# Tuning a nanobody against a Peptidase S24-like protein

The target was a Peptidase S24-like protein from Paenibacillus, possibly just one domain of it: MGKFFYRVNDDGMSGDYIHDGDLVLISETQYVSPNEISAIASDLDISRILLRRVTTDGSVYILVPSNPEYELESREEILVVGKVIKKVI

The starting binder was a 115-residue nanobody: EVQLVESGGGLVQAGESLRLSCAASGSTSSIFLWGWYRQPPGKQREGVAAIVSNGNTLYAESVKGRFAISKANAKNTVYLQMNSLRPEDTAVYYCKVHTSFGSYWGQGTQVTVSS

The two are predicted to dock like this:
């Protein structure tokens, strides 16, 4: 299972001290877990990676930021890229 | 640095199929996400399909069930199989890859579907 560095491009996980411009290490996992910060593609038109905690109610995925200025989002489908395993800087 | 070369475009009749290829060269071991995008005449570029190095895929609603993305790891090549083509699929199709160091676009290949 591979790992890669990713430069964060929003503040959605600032409650976990992950800010826009930070460098994180991502493990290439295929699945989400509620206790992890998942790396996901947000949509196909803009192939950017979001960092969010992800839960499901059985029909949709709920994307949960830790920054209170960001709203919860729901999706019928997500593209899971991996999970954050540490902040590097 | 990654270079991408798309191929397989052309002129076809509605209902026919085409297979696009995108061959990557350079620093290809760092690629974690491959995507196909298209730009219809006079419109903005839009996402079509994506595949992650872990095998997960995602499709635009308008192409689900008709298009299939796949990857040949040994060849550093991603494919887009386009079945049941419609005139609305007419566009320049672009390959894009994401690496730890940035993203890279191909030059595009024209697909034209006549009615």
């Amino acid at each position: 299972m591979g790992k890669f560095f990713y430069r964060v491009n929003d503040d959605g996980m600032s409650g976990d001290y992950i800010h826009d411009g930070d460098l994180v290490l991502i493990s290439e996992t295929q699945y989400v877990s509620p206790n992890e910060i998942s790396a996901i593609a947000s949509d196909l038109d803009i192939s950017r990676i979001l960092l969010r905690r992800v839960t499901t109610d059985g029909s949709v995925y709920i994307l949960v930021p830790s920054n209170p200025e960001y709203e919860l989002e729901s999706r019928e489908e997500i593209l899971v890229v991996g999970k954050v395993i540490k902040k590097v800087i | 640095e990654v270079q991408l070369v798309e191929s397989g475009g052309g002129l076809v009749q509605a209902g026919e199929s085409l297979r696009l290829s995108c061959a990557a060269s350079g620093s290809t071991s760092s690629i974690f996400l491959w995507g196909w995008y298209r730009q219809p005449p006079g419109k903005q570029r839009e996402g079509v399909a994506a595949i992650v190095s872990n095998g997960n895929t995602l499709y635009a609603e308008s192409v689900k069930g008709r298009f299939a993305i796949s990857k040949a790891n040994a060849k550093n090549t991603v494919y887009l199989q386009m079945n049941s083509l419609r005139p609305e699929d007419t566009a320049v199709y672009y390959c894009k890859v994401h690496t730890s160091f940035g993203s890279y676009w191909g030059q595009g290949t024209q697909v034209t579907v006549s009615s």

Numbering runs sequentially along each chain, rather than by an antibody scheme. All structures and binding effects here were predicted by computer, not measured in a lab.

The site on the target combined strand residues (Phe4 to Tyr6 and Leu79 to Gly82) with loops (Glu28 to Gln30, Asp43 to Ile49, Glu77 and Ile78). At the start, the nanobody's CDR1 placed Phe32 against the target's Phe4, Ile49 and Val81. CDR2 lay along Glu28 to Gln30 and Leu79 to Val81, while CDR3 hydrogen-bonded to the backbone of Phe5 and Ser47. The framework joined in too, with a salt bridge from Lys64 to the target's Glu77.

## Round 1: H98R

H98R was likely an improvement on the starting design. In CDR3, His98 had rested against the target's Ser47 and hydrogen-bonded to its backbone. Arginine kept the bond, though not the packing. Elsewhere, the binder's Leu33 settled onto the target's Ile46, and its Tyr37 gained hydrogen bonds to the backbone of Leu44 and Ile46. The longer, more flexible side chain may have let the nanobody sit better against this loop. The variant became the current lead.

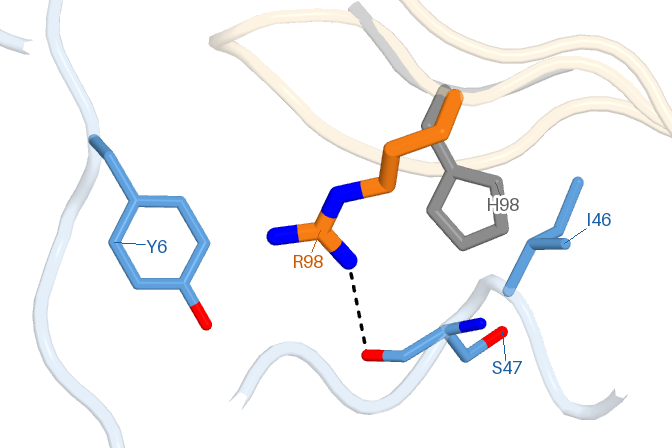
H98R beside the target's Tyr6, Ile46 and Ser47, with the old side chain in gray, the new one in orange and target residues in blue. These views use one predicted model apiece and draw its polar contacts as dashes; the text goes by what most predictions agree on, which may be fewer bonds.

## Round 2: V97I/F101W

The V97I/F101W variant was predicted to bind about as tightly as the current lead. Both mutations enlarged hydrophobic CDR3 residues. Position 97 only grazed the target's Ile46 before and after, and position 101 made no lasting contact with either ring. The extra bulk apparently had little to press against, and the lead stayed as it was.

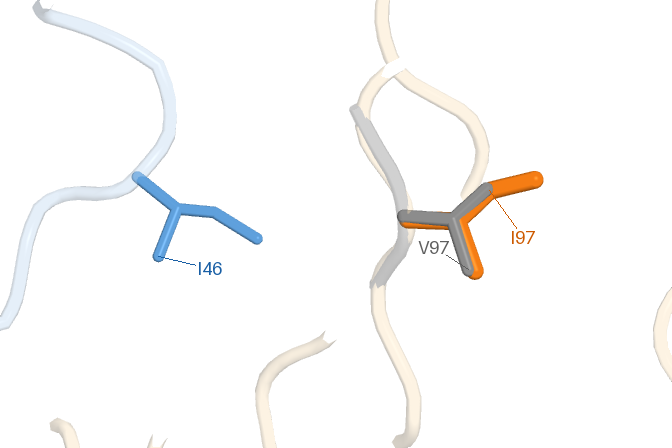
V97I next to the target's Ile46.

## Round 3: N56D/R98Y

With N56D/R98Y in place, the binder fell far below the current lead in predicted binding. In CDR2, Asn56 had packed against the target's Gln30 and hydrogen-bonded to the backbone of Gln30 and Val80, while Arg98 had bonded to the Ser47 backbone. The variant could not be placed on the target with confidence, so its contacts are unknown. Aspartate lacks asparagine's hydrogen-bond donor, and tyrosine is stiffer than arginine and uncharged. Either change could have been responsible.

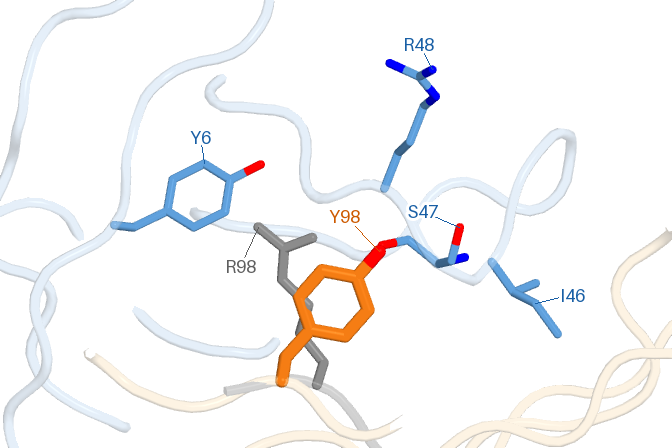
R98Y with the target's Tyr6, Ile46, Ser47 and Arg48.

## Round 4: V52A/V97I

V52A/V97I greatly strengthened predicted binding. Val52 in CDR2 had packed against the target's Leu79 and Val81, whereas alanine only brushed Leu79 and Val80. Position 97 still just grazed Ile46. The gains appeared nearby, as the binder's Leu33 reached Val81 and its Asn54 packed against Glu28.

A smaller residue at 52 may have let its neighbors move closer. That would fit V97I having been part of a neutral pair in round 2, though neither mutation was tested alone. Both joined H98R in the new lead.

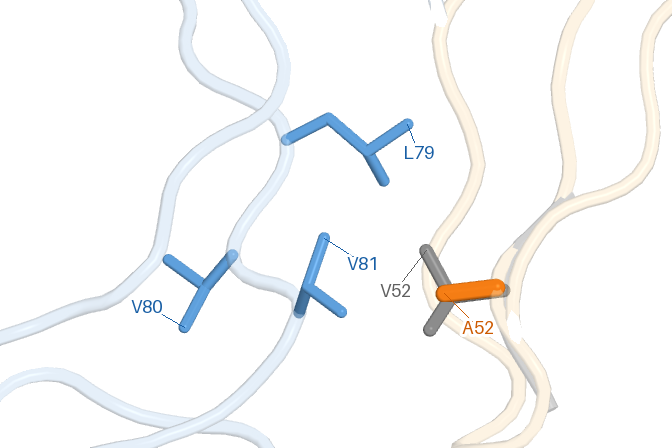
V52A facing the target's Leu79, Val80 and Val81.

## Round 5: F101W

By the model's reckoning, the F101W variant was about as good a binder as the current lead. As in round 2, neither ring at this CDR3 position held a contact with the target, so a larger aromatic surface seemed to offer nothing. Phe101 was kept.

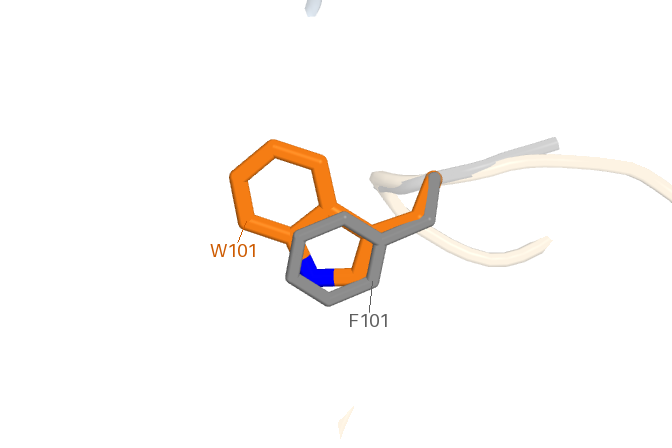
F101W, with no target residue near enough to draw.

## Round 6: N56T

N56T was likely a major setback. Threonine still leaned on the target's Gln30, but Asn56's hydrogen bonds to the Gln30 and Val80 backbone were gone. The binder's Asn54 also lost its packing against Glu28 and the bond from its own backbone to Gln30, although Ala52 gained contact with Leu79. Asparagine's amide can both donate and accept hydrogen bonds, and threonine's shorter, branched side chain probably could not reach the same partners.

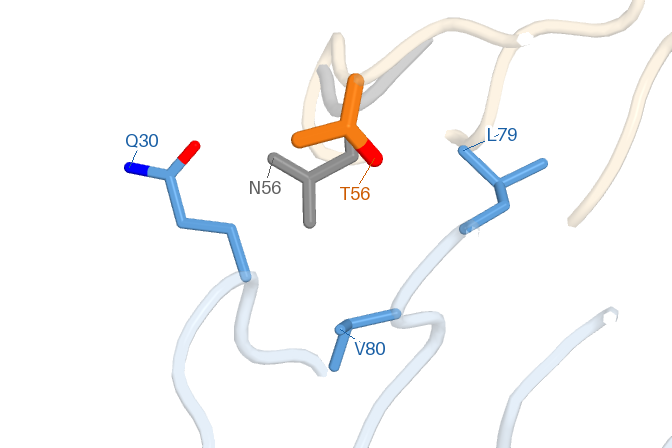
N56T among the target's Gln30, Leu79 and Val80.

## Round 7: F32L/N56L

The F32L/N56L variant was expected to bind far less tightly than the current lead. Leucine at 32 in CDR1 kept the target's Phe4 but let go of Ile49 and Val81. Leucine at 56, similar to asparagine in size but nonpolar, made no hydrogen bonds and only skimmed Gln30, Leu79 and Val80. Asn54 lost the same contacts as in round 6, and the binder's Tyr37 lost its bond to the Ile46 backbone. Removing the amide at 56 might explain the result by itself, leaving the cost of F32L unclear.

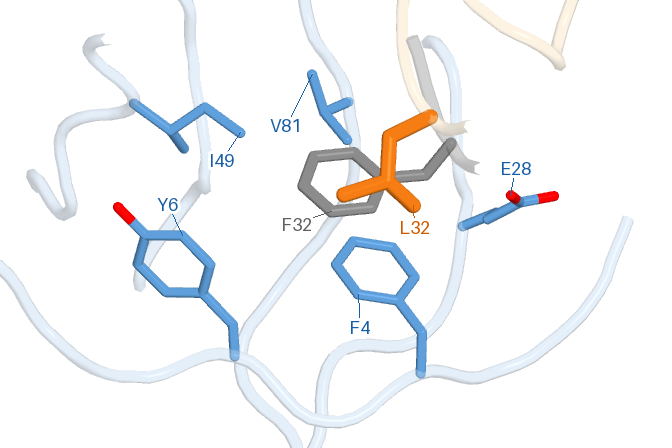
F32L with the target's Phe4, Tyr6, Glu28, Ile49 and Val81.

## Round 8: W34I

With W34I in place, the binder roughly matched the current lead in the prediction. Tryptophan and isoleucine at this CDR1 position each made only glancing contact with the target's Ile46, suggesting that the large ring contributed little to the interface. The lead retained Trp34.

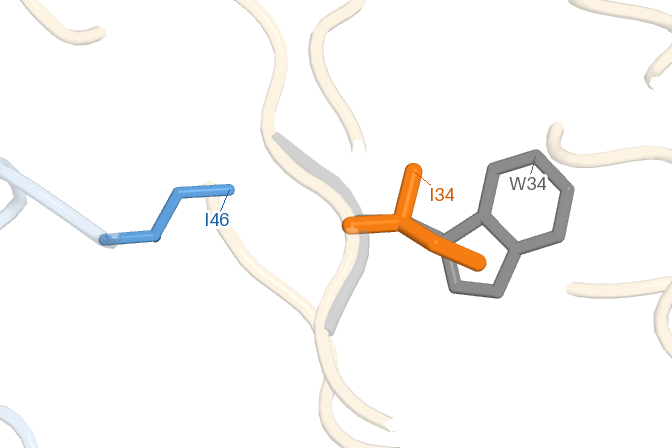
W34I near the target's Ile46.

## Round 9: N56R

N56R sharply weakened predicted binding. Arginine preserved the packing and backbone hydrogen bond with the target's Gln30, but not the bond to Val80. Once again, the binder's Asn54 lost its Glu28 packing and its backbone bond to Gln30. Taken with threonine and leucine, this suggested that position 56 needed a compact amide to bridge Gln30 and Val80 and keep CDR2 seated.

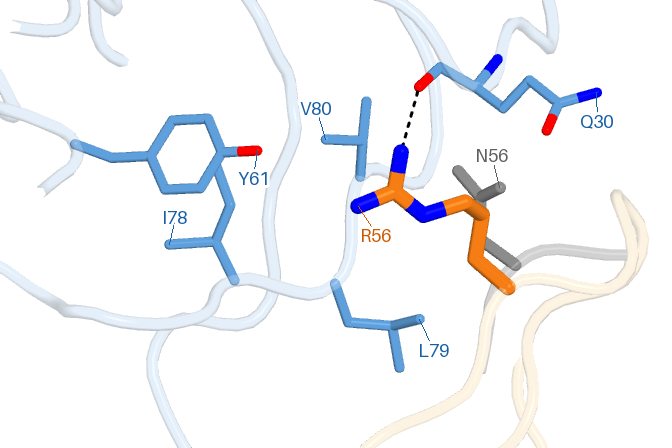
N56R with the target's Gln30, Tyr61, Ile78, Leu79 and Val80.

## Round 10: F32I/L58I

The model rated F32I/L58I a far weaker binder than the current lead. Of Phe32's partners on the target, isoleucine kept only Phe4. In CDR2, Ile58 retained leucine's contacts with Leu44, Glu77 and Leu79 and added Ile78. The binder's Leu33 picked up Ile49, while Asn54 slipped off Glu28. Losing the aromatic ring at 32 or moving the branch point at 58 could each have spoiled the fit.

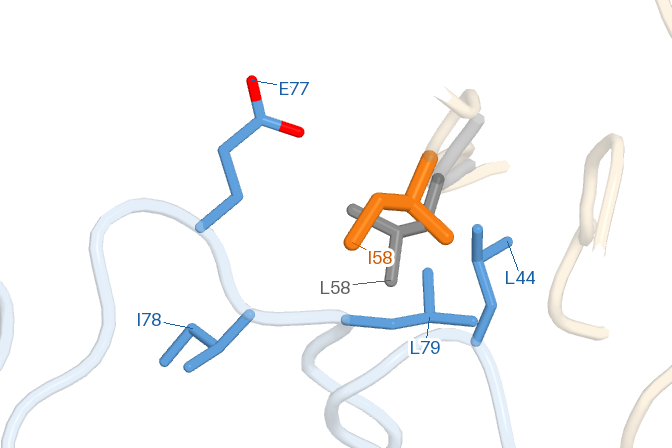
L58I against the target's Leu44, Glu77, Ile78 and Leu79.

## Round 11: F32I/A52T

F32I/A52T was likely a large step backward. This time Ile32 touched the target's Phe4 and Val81 but missed Ile49, and Thr52 packed against Leu79, which alanine had only brushed. The binder's Asn54 lost its Glu28 packing, its bond to the Thr29 backbone and its own backbone bond to Gln30. Threonine is branched like valine and may have propped CDR2 away from the target, but its effect could not be separated from that of F32I.

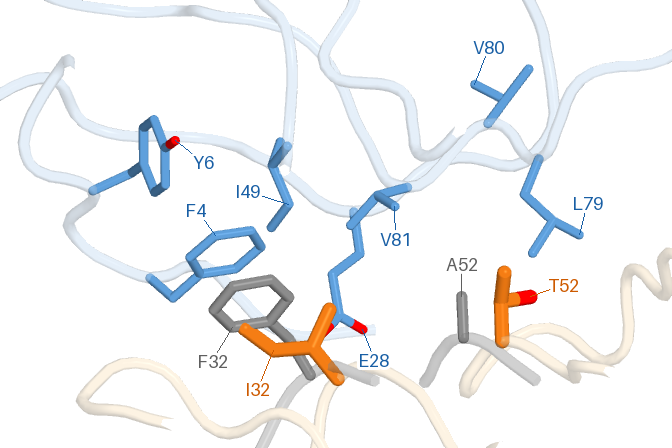
F32I/A52T with the target's Phe4, Tyr6, Glu28, Ile49 and Leu79 to Val81.

## Round 12: G35R/Y59V

The G35R/Y59V variant was predicted to bind less tightly than the current lead. Gly35 in CDR1 had hardly met the target, whereas arginine hydrogen-bonded to the Ile46 backbone and packed against Ser47. Position 59 in CDR2 stayed at the fringe of Leu44.

The binder's Ala52 and Ser100 gained packing on Val81 and Phe5, respectively, but Leu33 came off Ile46 and Val81, and its Glu61 moved near the target's similarly negative Glu77. Lost hydrophobic contact and charge repulsion may have outweighed the additions.

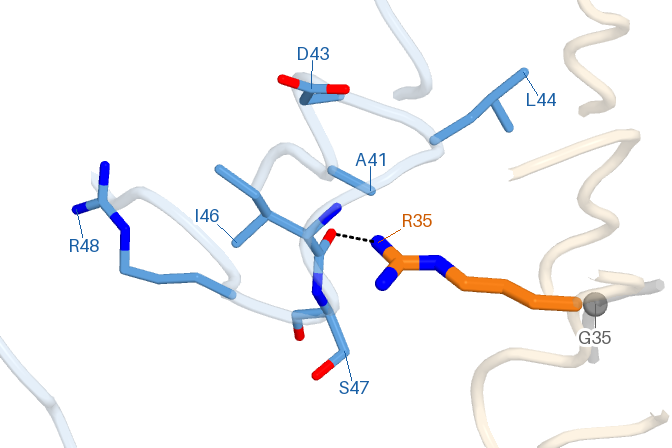
G35R beside the target's Ala41, Asp43, Leu44 and Ile46 to Arg48.

## Round 13: A52V/R98H

With A52V/R98H in place, the binder was computed to underperform the current lead by a wide margin. These mutations restored two starting residues. Val52 again packed against the target's Leu79 and Val81, and the binder's Leu33 lost Val81, mirroring round 4. His98 packed against Ile46 and Ser47, as Arg98 did in this lead. Tyr37 replaced Lys96 in packing on Ile46, and the binder's Glu61 again approached the target's Glu77. The result supported Ala52 and Arg98 as a pair without dividing the credit.

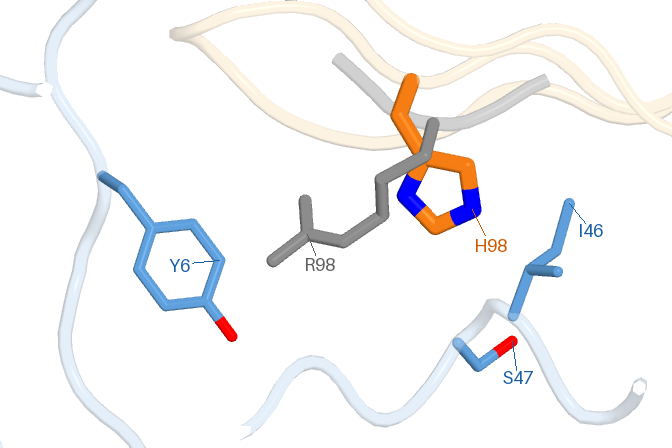
R98H with the target's Tyr6, Ile46 and Ser47.

## Round 14: L58Y

L58Y weakened binding in the model. Tyrosine kept leucine's contacts with the target's Leu44, Glu77 and Leu79 and also reached Ile78, so the contacts alone did not explain the drop. Isoleucine had reached Ile78 in another unfavorable variant, hinting that leucine's shape mattered more here than extra coverage.

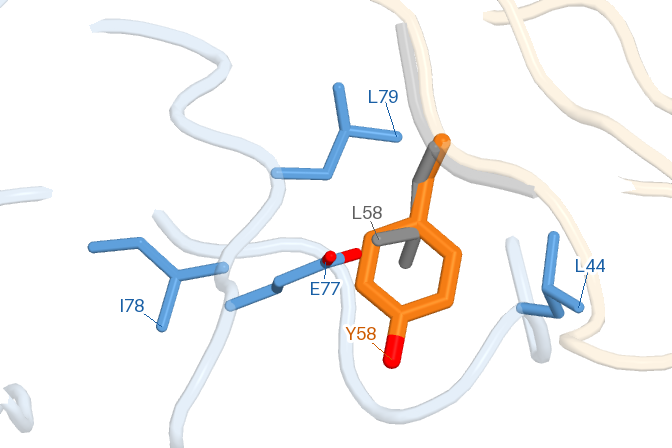
L58Y against the target's Leu44, Glu77, Ile78 and Leu79.

## Round 15: L33N/Y59K

By the model's reckoning, L33N/Y59K was a far weaker binder than the current lead. Leu33 in CDR1 had spanned the target's hydrophobic Ile46, Leu79 and Val81. Asparagine stayed on Ile46 and hydrogen-bonded to its backbone, but gave up the rest, although Ala52 gained packing on Leu79. Lys59, like tyrosine, scarcely reached Leu44. A polar amide on this greasy patch was a plausible cause, though Y59K may have contributed.

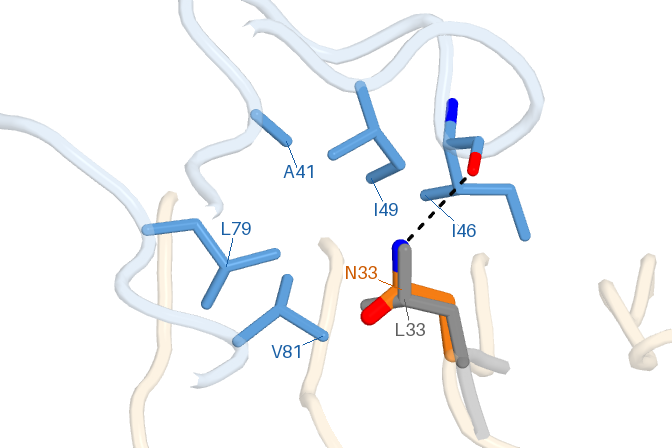
L33N among the target's Ala41, Ile46, Ile49, Leu79 and Val81.

## Round 16: S53G/S103D

S53G/S103D was likely an improvement. Ser53 in CDR2 had hydrogen-bonded to the target's Glu28, and Ser103 in CDR3 to Ser47. Their replacements made only faint contact with those partners. Meanwhile, the binder's Ala52 packed against Val81, Asn54 gained Thr29, and Phe32 traded Ile49 and Val81 for Tyr6. Glycine's flexibility may have helped CDR2 settle, but the contacts gave no clear explanation, and neither mutation was tried alone. Both were carried forward.

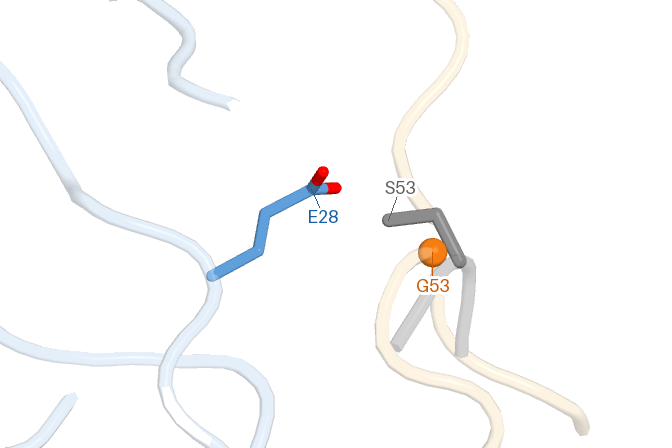
S53G next to the target's Glu28.

## The resulting nanobody

The best design carried V52A/S53G/V97I/H98R/S103D: EVQLVESGGGLVQAGESLRLSCAASGSTSSIFLWGWYRQPPGKQREGVAAIAGNGNTLYAESVKGRFAISKANAKNTVYLQMNSLRPEDTAVYYCKIRTSFGDYWGQGTQVTVSS

It was predicted to bind far better than the starting nanobody, with a confidently modelled interface.

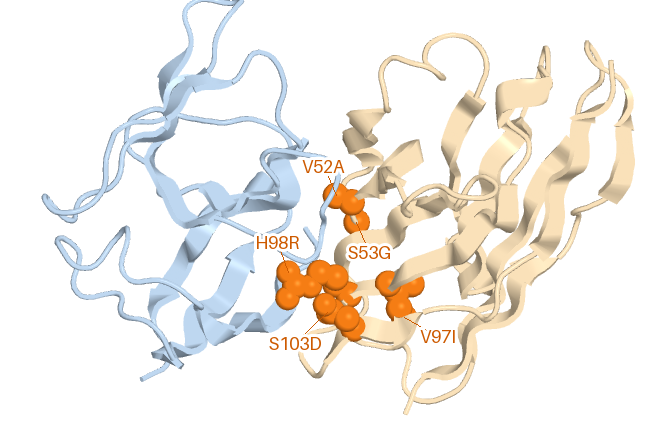
The final complex, with the target in pale blue, the binder in pale orange and side chains that differ from the start as orange spheres.

## What this target wants

The predictions favored compact amides in CDR2. Asn54 bonded to the target's backbone at Thr29, Val80 and Val81, and Asn56 bridged Gln30 and Val80. Every variant that replaced Asn56 fared far worse. The best design also had small residues at 52 and 53, although these always changed alongside other positions.

Hydrophobic side chains covered the neighboring surface: Leu33 on the target's Ile46, Ile49 and Val81, Leu58 around Leu44 and Leu79, and Phe32 on Phe4 and Tyr6. Arginine was preferred at 98, where it joined Tyr37 in bonding to the backbone of the Leu44 to Ser47 loop. Ser100 held the Phe5 backbone, and Lys64 paired with Glu77. Positions 34 and 101 tolerated the swaps tried.

The predictions argued against replacing Asn56 or putting tyrosine at 58. More tentatively, since these came in pairs, they disfavored a branched residue at 52, an aliphatic one at 32, a polar one at 33 and a bulky one at 35. Extra contacts at a mutated position often came at its neighbors' expense, and the favored designs were those in which the surrounding loops appeared to fit more closely.